# Designing a nanobody against a GNAT family acetyltransferase

A leucine sits in a loop between a strand and a helix of this GNAT family acetyltransferase, amid the patch our nanobody faces. Structures and outcomes here are computed, so every verdict on binding comes from a prediction rather than a measurement.

The target sequence: MEIKEEKSRLVLLNAEEEIGEMTWSDAGPDIMIIDHTFVDPAYRGQKLAEKLVSTGVEIARRDGKKVIPLCPYAKKEFERKPEYQDVLRK

The starting nanobody: QVQLVESGGGLVQAGGSLRLSCAASGSISSIKVSGWYRQAPGKERELVAAISNKDGSEYYADSVKGRFTISRDNAKNTVYLQMNSLKPEDTAVYYCAAFDVKAGKIYWGQGTQVTVSS

Folding the sequences together gives this model.
């Protein structure tokens, strides 16, 4: 399975099939709002939504941005992962 | 195109309350997040609250947590900011914002002044 970066979007692919995504809104030059995280229910139980959020955190680090984890899944991940706190927008 | 119109600003004493409204019109189907920014004189515009148009999840800046509440009326396409326990440092022009994920841009209202006197 593969994650590809598009403008303000991560696409989760199983071969050529899109099975999930994560989107964010740019809320100024240094803030990303993660507003949507989705994985096709048929593919649940493989930590794929977790991988989407971790990839988003890597993008925030790369681009010098802070993250507002607005969507419920991302919010929970940021609450339970101390390693994401360097990019959390307070 | 999206048009945002704020209302509800004014002069209020410290400890008081105001409720801001932001009515949205136009091509609003692609707006996934709405928010309120504020800009005090000599300072940069800062995001103080945001709400998901999909599921109502809320974000608050630390400076306003527990005092401000963002909400949305989907039928009226209107976003509100209830501001309680106001402090002089809340004095600013407040701007409604709508985040268009597909267009990759932020739509802004004209702003409404909030002045909190001590």
């Amino acid at each position: 399975m593969e994650i590809k970066e598009e403008k303000s979007r991560l696409v989760l692919l199983n071969a050529e099939e899109e099975i999930g995504e994560m989107t964010w809104s740019d809320a100024g030059p240094d803030i990303m709002i993660i507003d949507h995280t989705f994985v096709d229910p048929a593919y649940r139980g493989q930590k794929l939504a977790e991988k989407l959020v971790s990839t988003g955190v890597e993008i925030a680090r790369r681009d010098g941005k802070k993250v507002i984890p607005l969507c419920p899944y991302a919010k929970k991940e940021f609450e339970r992962k101390p390693e994401y706190q360097d990019v959390l927008r307070k | 195109q999206v048009q945002l119109v704020e209302s509800g600003g004014g002069l209020v004493q410290a400890g008081g309350s105001l409720r801001l409204s932001c009515a949205a019109s136009g091509s609003i189907s692609s707006i996934k997040v709405s928010g309120w920014y504020r800009q005090a004189p000599g300072k940069e515009r800062e995001l103080v609250a945001a709400i998901s148009n999909k599921d109502g999840s809320e974000y608050y800046a630390d400076s306003v947590k527990g005092r401000f509440t963002i909400s949305r009326d989907n039928a009226k396409n209107t976003v509100y900011l209830q501001m309680n326990s106001l402090k002089p440092e809340d004095t600013a022009v407040y701007y409604c914002a709508a985040f268009d994920v597909k267009a990759g841009k932020i739509y802004w209202g004209q702003g409404t002044q909030v002045t909190v006197s001590s």

Numbering is sequential along each chain, with no antibody scheme. At the outset, the nanobody's CDR2 lies against that leucine, target L70, while CDR3 rests on the strand around target A27. Each design changes the parent sequence, the best nanobody so far.

1. The first design combines I51Y in CDR2, where isoleucine grazes target L70, with F99Y in CDR3, where phenylalanine lies against target S25, A27 and I33. It is predicted to bind worse and is dropped. Y51 still only grazes L70, while Y99 adds target D26 to its contacts, so nothing obviously lost explains the decline.

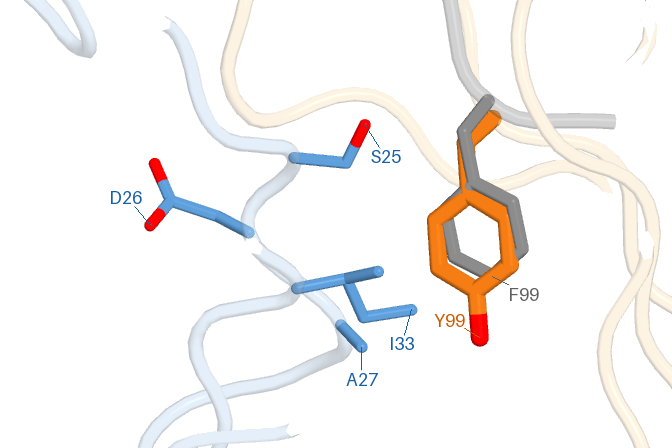
F99Y beside target S25, D26, A27 and I33, with the old side chain gray, the new one orange and target residues blue. These views use one predicted model apiece and draw its polar contacts as dashes; the discussion ignores those that don't recur across predictions.

2. Next come S52A, Y59F and I106V. S52 touches target L70, Y59 leans on target I68 and hydrogen bonds to the target's K90 backbone, and I106 meets target A27. Predicted affinity decreases sharply, so the parent sequence stays. F59 loses the hydrogen bond, V106 slips off A27, and nanobody E58 loses its backbone bond to target K75. These losses may add up.

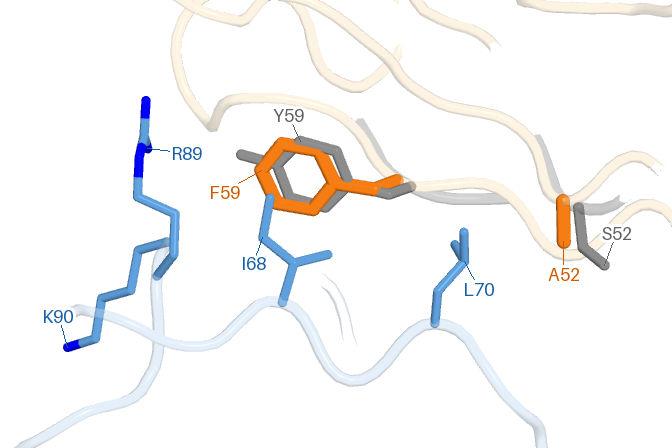
Y59F and S52A with target I68, L70, R89 and K90.

3. I51V, S52M and K54N alter two CDR2 residues beside target L70 and a lysine that hydrogen bonds to target H36. The modelled interaction gets much weaker, and the design is discarded. No reliable binding arrangement emerges, so crowding by the longer methionine is only a guess.

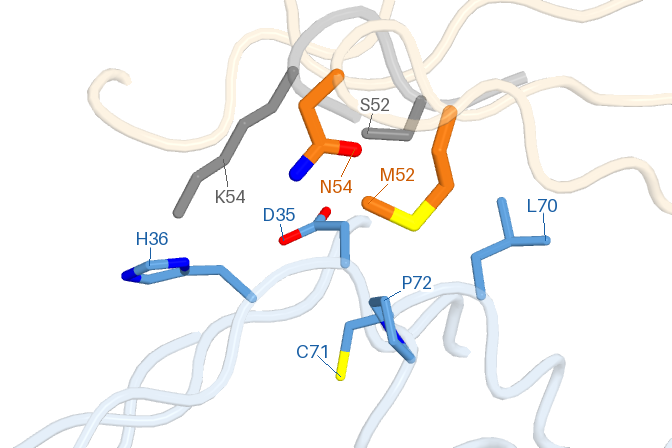
S52M and K54N near target D35, H36, L70, C71 and P72.

4. K32R changes a CDR1 lysine with no stable target contact, and D55Y a CDR2 aspartate resting on target P72. This design is predicted to bind better and becomes the parent sequence. R32 forms a salt bridge with target D35 and a hydrogen bond to target T23. Y55 covers target C71 and P72 and hydrogen bonds to target H36. Arginine's branched tip can serve two partners, and aromatic rings sit well on proline, so both changes plausibly help.

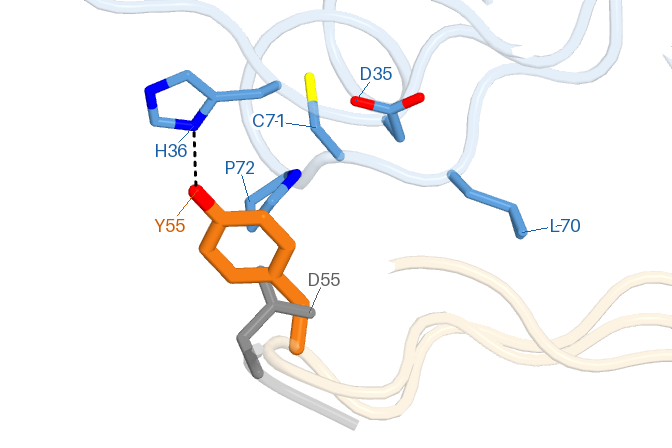
D55Y with target D35, H36, L70, C71 and P72.

5. S52Y and K54T replace the serine on target L70 and a lysine that now just brushes target H36. Predicted affinity decreases steeply, and neither change is kept. Y52 touches more of the target, including the D35 backbone, but nanobody R32 loses its salt bridge and hydrogen bond, and Y55 its bond to H36. T54 makes no lasting contact. The new ring probably displaces its neighbors.

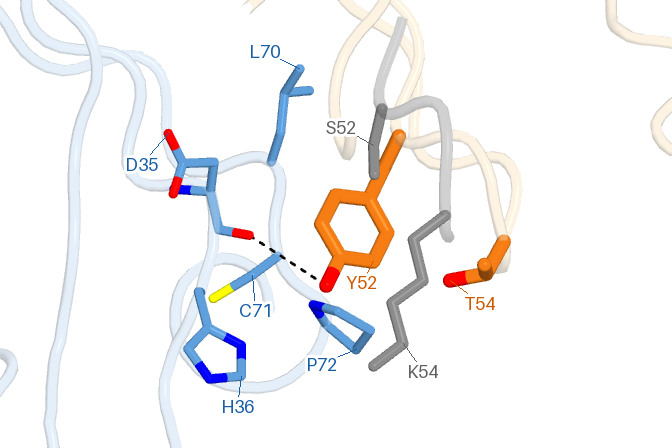
S52Y and K54T beside target D35, H36, L70, C71 and P72.

6. S57N changes a CDR2 serine that now hydrogen bonds to the target's L70 backbone, and V101I a CDR3 valine skimming target S25 and D35. Predicted affinity holds about level, leaving the parent sequence in place. N57 makes the same bond and I101 stays peripheral, which suggests a like-for-like exchange.

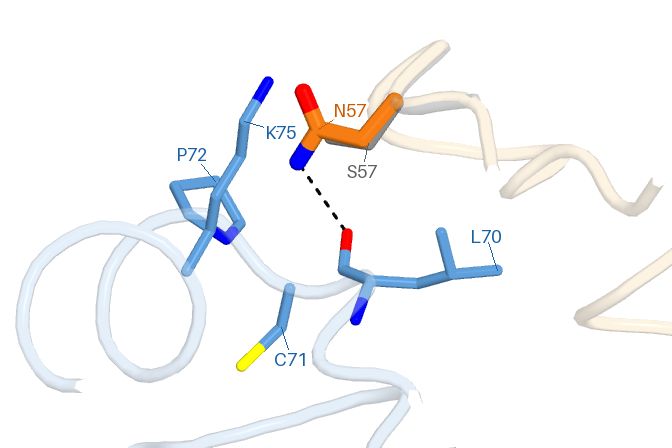
S57N with target L70, C71, P72 and K75.

7. N53I changes a CDR2 residue with no consistent target contact, and F99L the ring on target S25, A27 and I33. The modelled interaction gets stronger, and both changes carry forward. I53 still finds no partner, and L99 keeps S25 and A27 but gives up I33. Leucine may fit the strand more comfortably, though the contacts do not explain the gain.

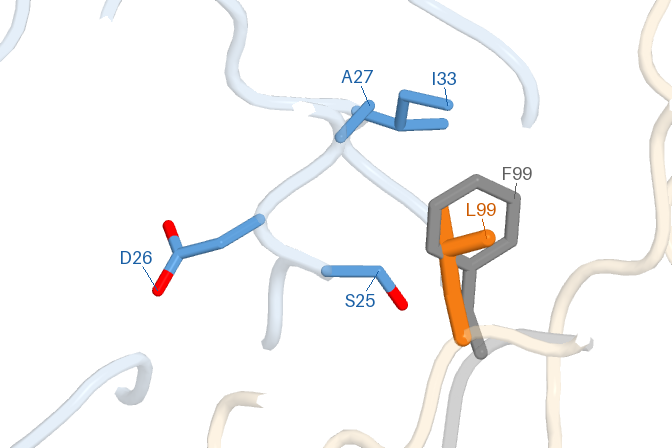
F99L against target S25, D26, A27 and I33.

8. Y55R replaces the tyrosine spanning target H36, C71 and P72, while E58D shortens a residue whose backbone bonds to target K75. The pair is predicted to bind worse and is set aside. D58 preserves its bond, but R55 hardly reaches H36 and leaves C71 and P72. Losing the ring's contacts is the likelier cause.

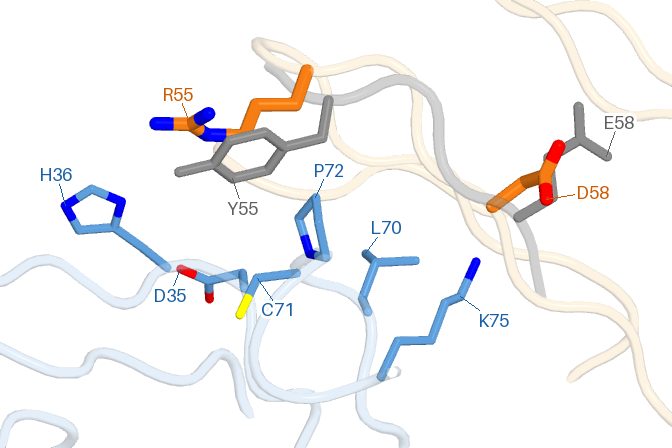
Y55R and E58D with target D35, H36, L70, C71, P72 and K75.

9. I51V and S57N return together, changing an isoleucine that grazes target L70 and the serine bonded to its backbone. The modelled interaction is essentially unchanged, so the parent sequence stands. V51 remains marginal and N57 keeps the bond. Nanobody E58 loses its bond to target K75, which hints that this link matters little.

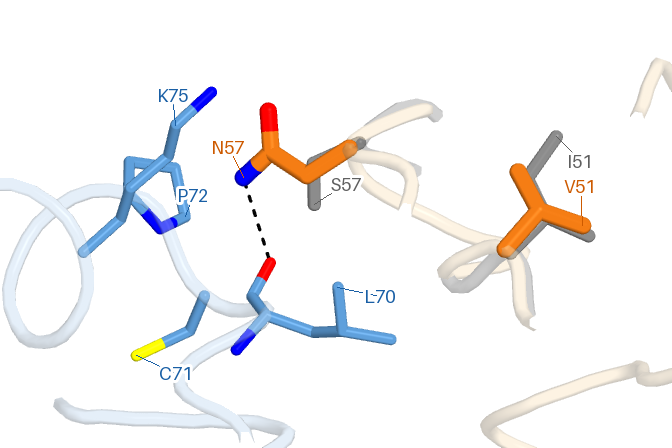
S57N and I51V near target L70, C71, P72 and K75.

10. This design makes S52N, S57V and V101S. S52 touches target L70, S57 bonds to its backbone, and V101 skims target S8, T23 to S25, and D35. Predicted affinity increases, giving a new parent sequence. N52 hydrogen bonds to the backbones of both D35 and L70, V57 nestles against target L70, C71, P72 and K75, and S101 settles on S25. Asparagine seems to take over the backbone bonding while valine covers a largely nonpolar patch, though no change is tested alone.

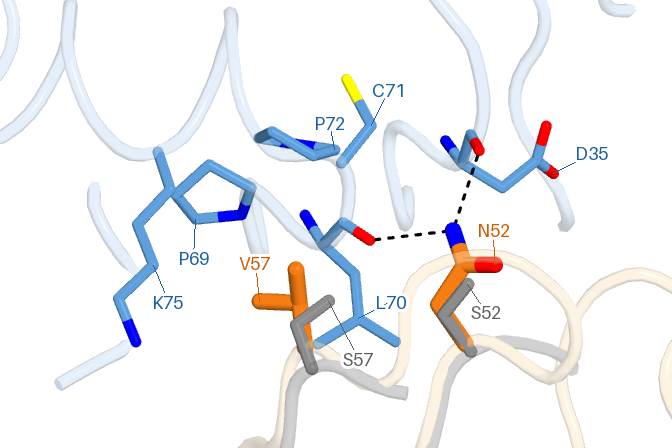
S57V and S52N with target D35, P69, L70, C71, P72 and K75.

11. R32Y, N52F and S101I replace the arginine holding target T23 and D35, the asparagine bridging target D35 and L70, and the serine on target S25. The result is predicted to bind far worse and is dropped. The model offers no trustworthy placement. Phenylalanine's side chain cannot hydrogen bond and tyrosine cannot supply the positive charge, so two polar anchors are probably gone.

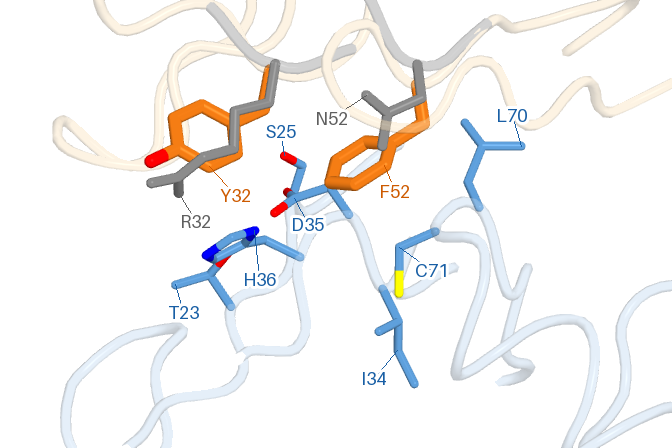
N52F and R32Y laid onto the parent sequence's pose, with target T23, S25, I34, D35, H36, L70 and C71.

12. E58H changes a residue now only brushing target L70 and K75, and Y59N the tyrosine lying on target I68, R89 and K90. Predicted affinity barely moves, and the parent sequence is retained. H58 stays marginal and N59 keeps only I68, but the backbone of nanobody framework residue L47 gains a hydrogen bond to R89, perhaps compensating.

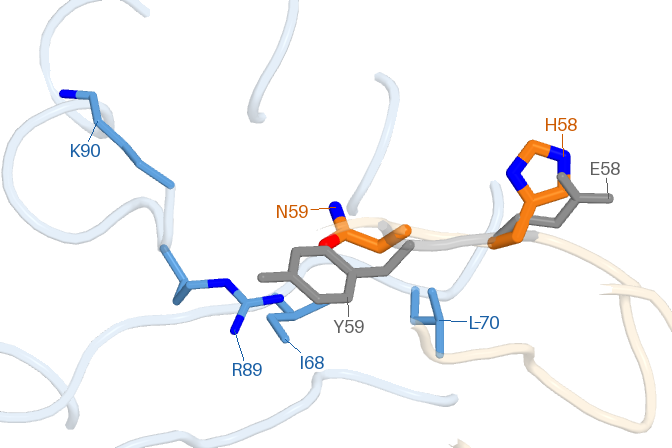
Y59N and E58H with target I68, L70, R89 and K90.

13. I51W enlarges the residue at the edge of target L70, and Y59R replaces the same tyrosine on target I68, R89 and K90. The modelled interaction gets far weaker, so neither is adopted. R59 touches I68 and target L88 and bonds to the R89 backbone, W51 gains nothing, and nanobody V57 loses target C71. Tryptophan may distort CDR2, or arginine may be repelled by the positive R89 and K90.

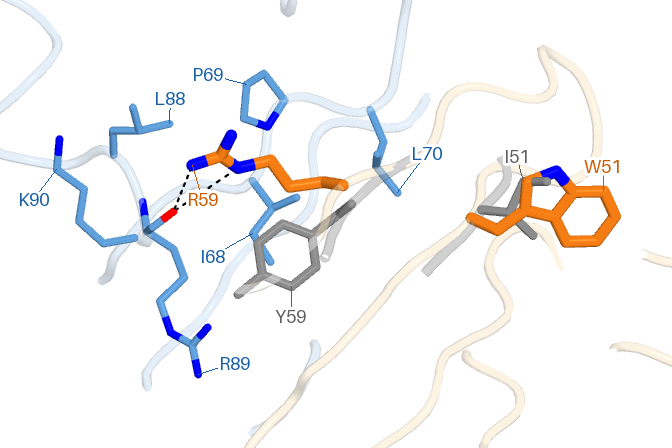
Y59R and I51W beside target I68, P69, L70, L88, R89 and K90.

14. S101N and I106T change the CDR3 residues on target S25 and A27, respectively. The design is predicted to bind about as well as the parent sequence, which stays. N101 adds hydrogen bonds to target D35 and the target's W24 backbone, while T106 leaves A27 and merely grazes target D26. Gain and loss may cancel.

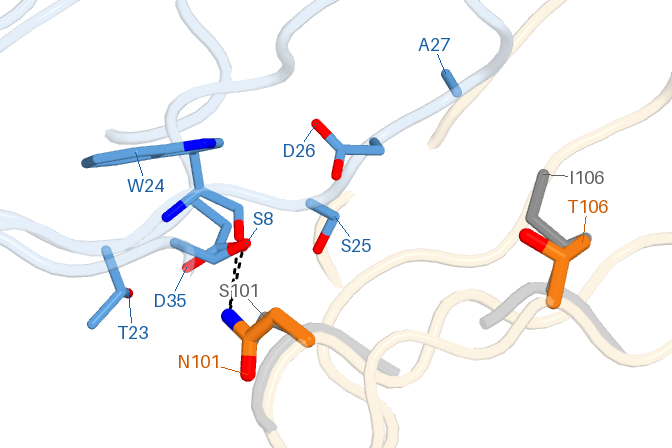
S101N and I106T with target S8, T23, W24, S25, D26, A27 and D35.

15. R32S, E58S and L99Y change the arginine on target T23 and D35, the glutamate skirting target L70 and K75, and the leucine on target S25 and A27. Predicted affinity decreases, and the changes are discarded. S32 hydrogen bonds to D35 but loses the salt bridge and T23, a plausible cause. S58 remains peripheral. Y99 adds target I33, yet tyrosine here again accompanies a decline.

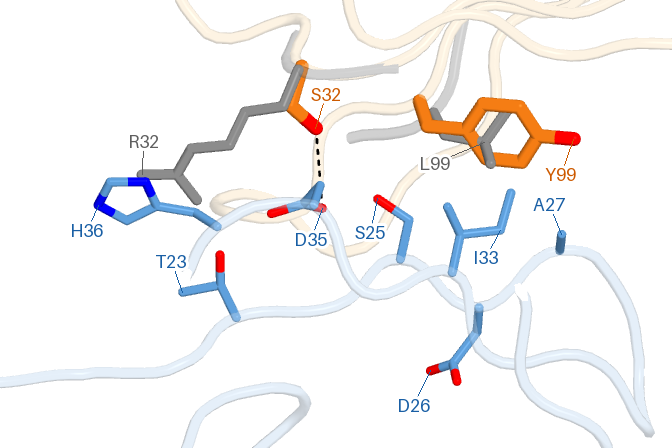
L99Y and R32S with target T23, S25, D26, A27, I33, D35 and H36.

16. R32Y and Y55I replace the arginine bonded to target T23 and D35 and the tyrosine on target H36, C71 and P72. The modelled interaction gets weaker, and the parent sequence remains. Y32 rests on D35 and H36, and I55 keeps C71 and P72, but the salt bridge and both hydrogen bonds vanish. Surface contact alone apparently cannot replace them.

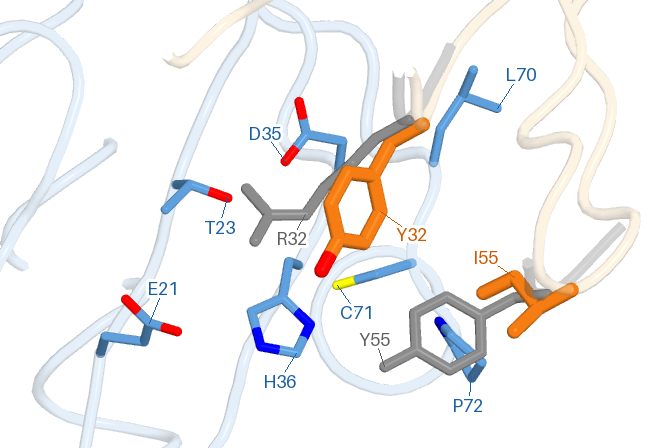
Y55I and R32Y with target E21, T23, D35, H36, L70, C71 and P72.

Design 10 is the best overall, carrying K32R, S52N, N53I, D55Y, S57V, F99L and V101S. Its modelled interface is confident, and it is predicted to bind far better than the starting nanobody.

The final sequence: QVQLVESGGGLVQAGGSLRLSCAASGSISSIRVSGWYRQAPGKERELVAAINIKYGVEYYADSVKGRFTISRDNAKNTVYLQMNSLKPEDTAVYYCAALDSKAGKIYWGQGTQVTVSS

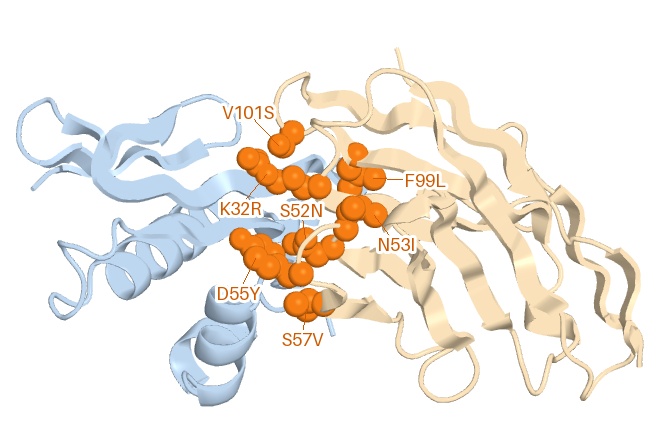
The final complex, with the target pale blue, the nanobody pale orange and side chains that differ from the start as orange spheres.

What does this target want? Changes always come in groups, so individual preferences are inferences. The predictions favor arginine at nanobody position 32, pairing with target D35 and T23, and a compact polar residue at 52, where asparagine links the target's D35 and L70 backbones. They favor tyrosine at 55, reaching target H36 while covering C71 and P72, and a small nonpolar residue such as valine at 57 on the same patch.

Along the target's S25 to A27 strand, the best design uses leucine at 99, serine at 101 and isoleucine at 106. Framework Y37 holds the target's A27 backbone throughout the journey's endpoints, in both starting and final designs. Y59 rests on target I68, R89 and K90, though asparagine appears tolerable there, and position 58 seems forgiving.

The predictions argue against bulky side chains at 52, large aromatics at 51, tyrosine at 99 and possibly arginine at 59. Above all, they disfavor giving up the polar bonds of R32 and Y55, even for more surface contact.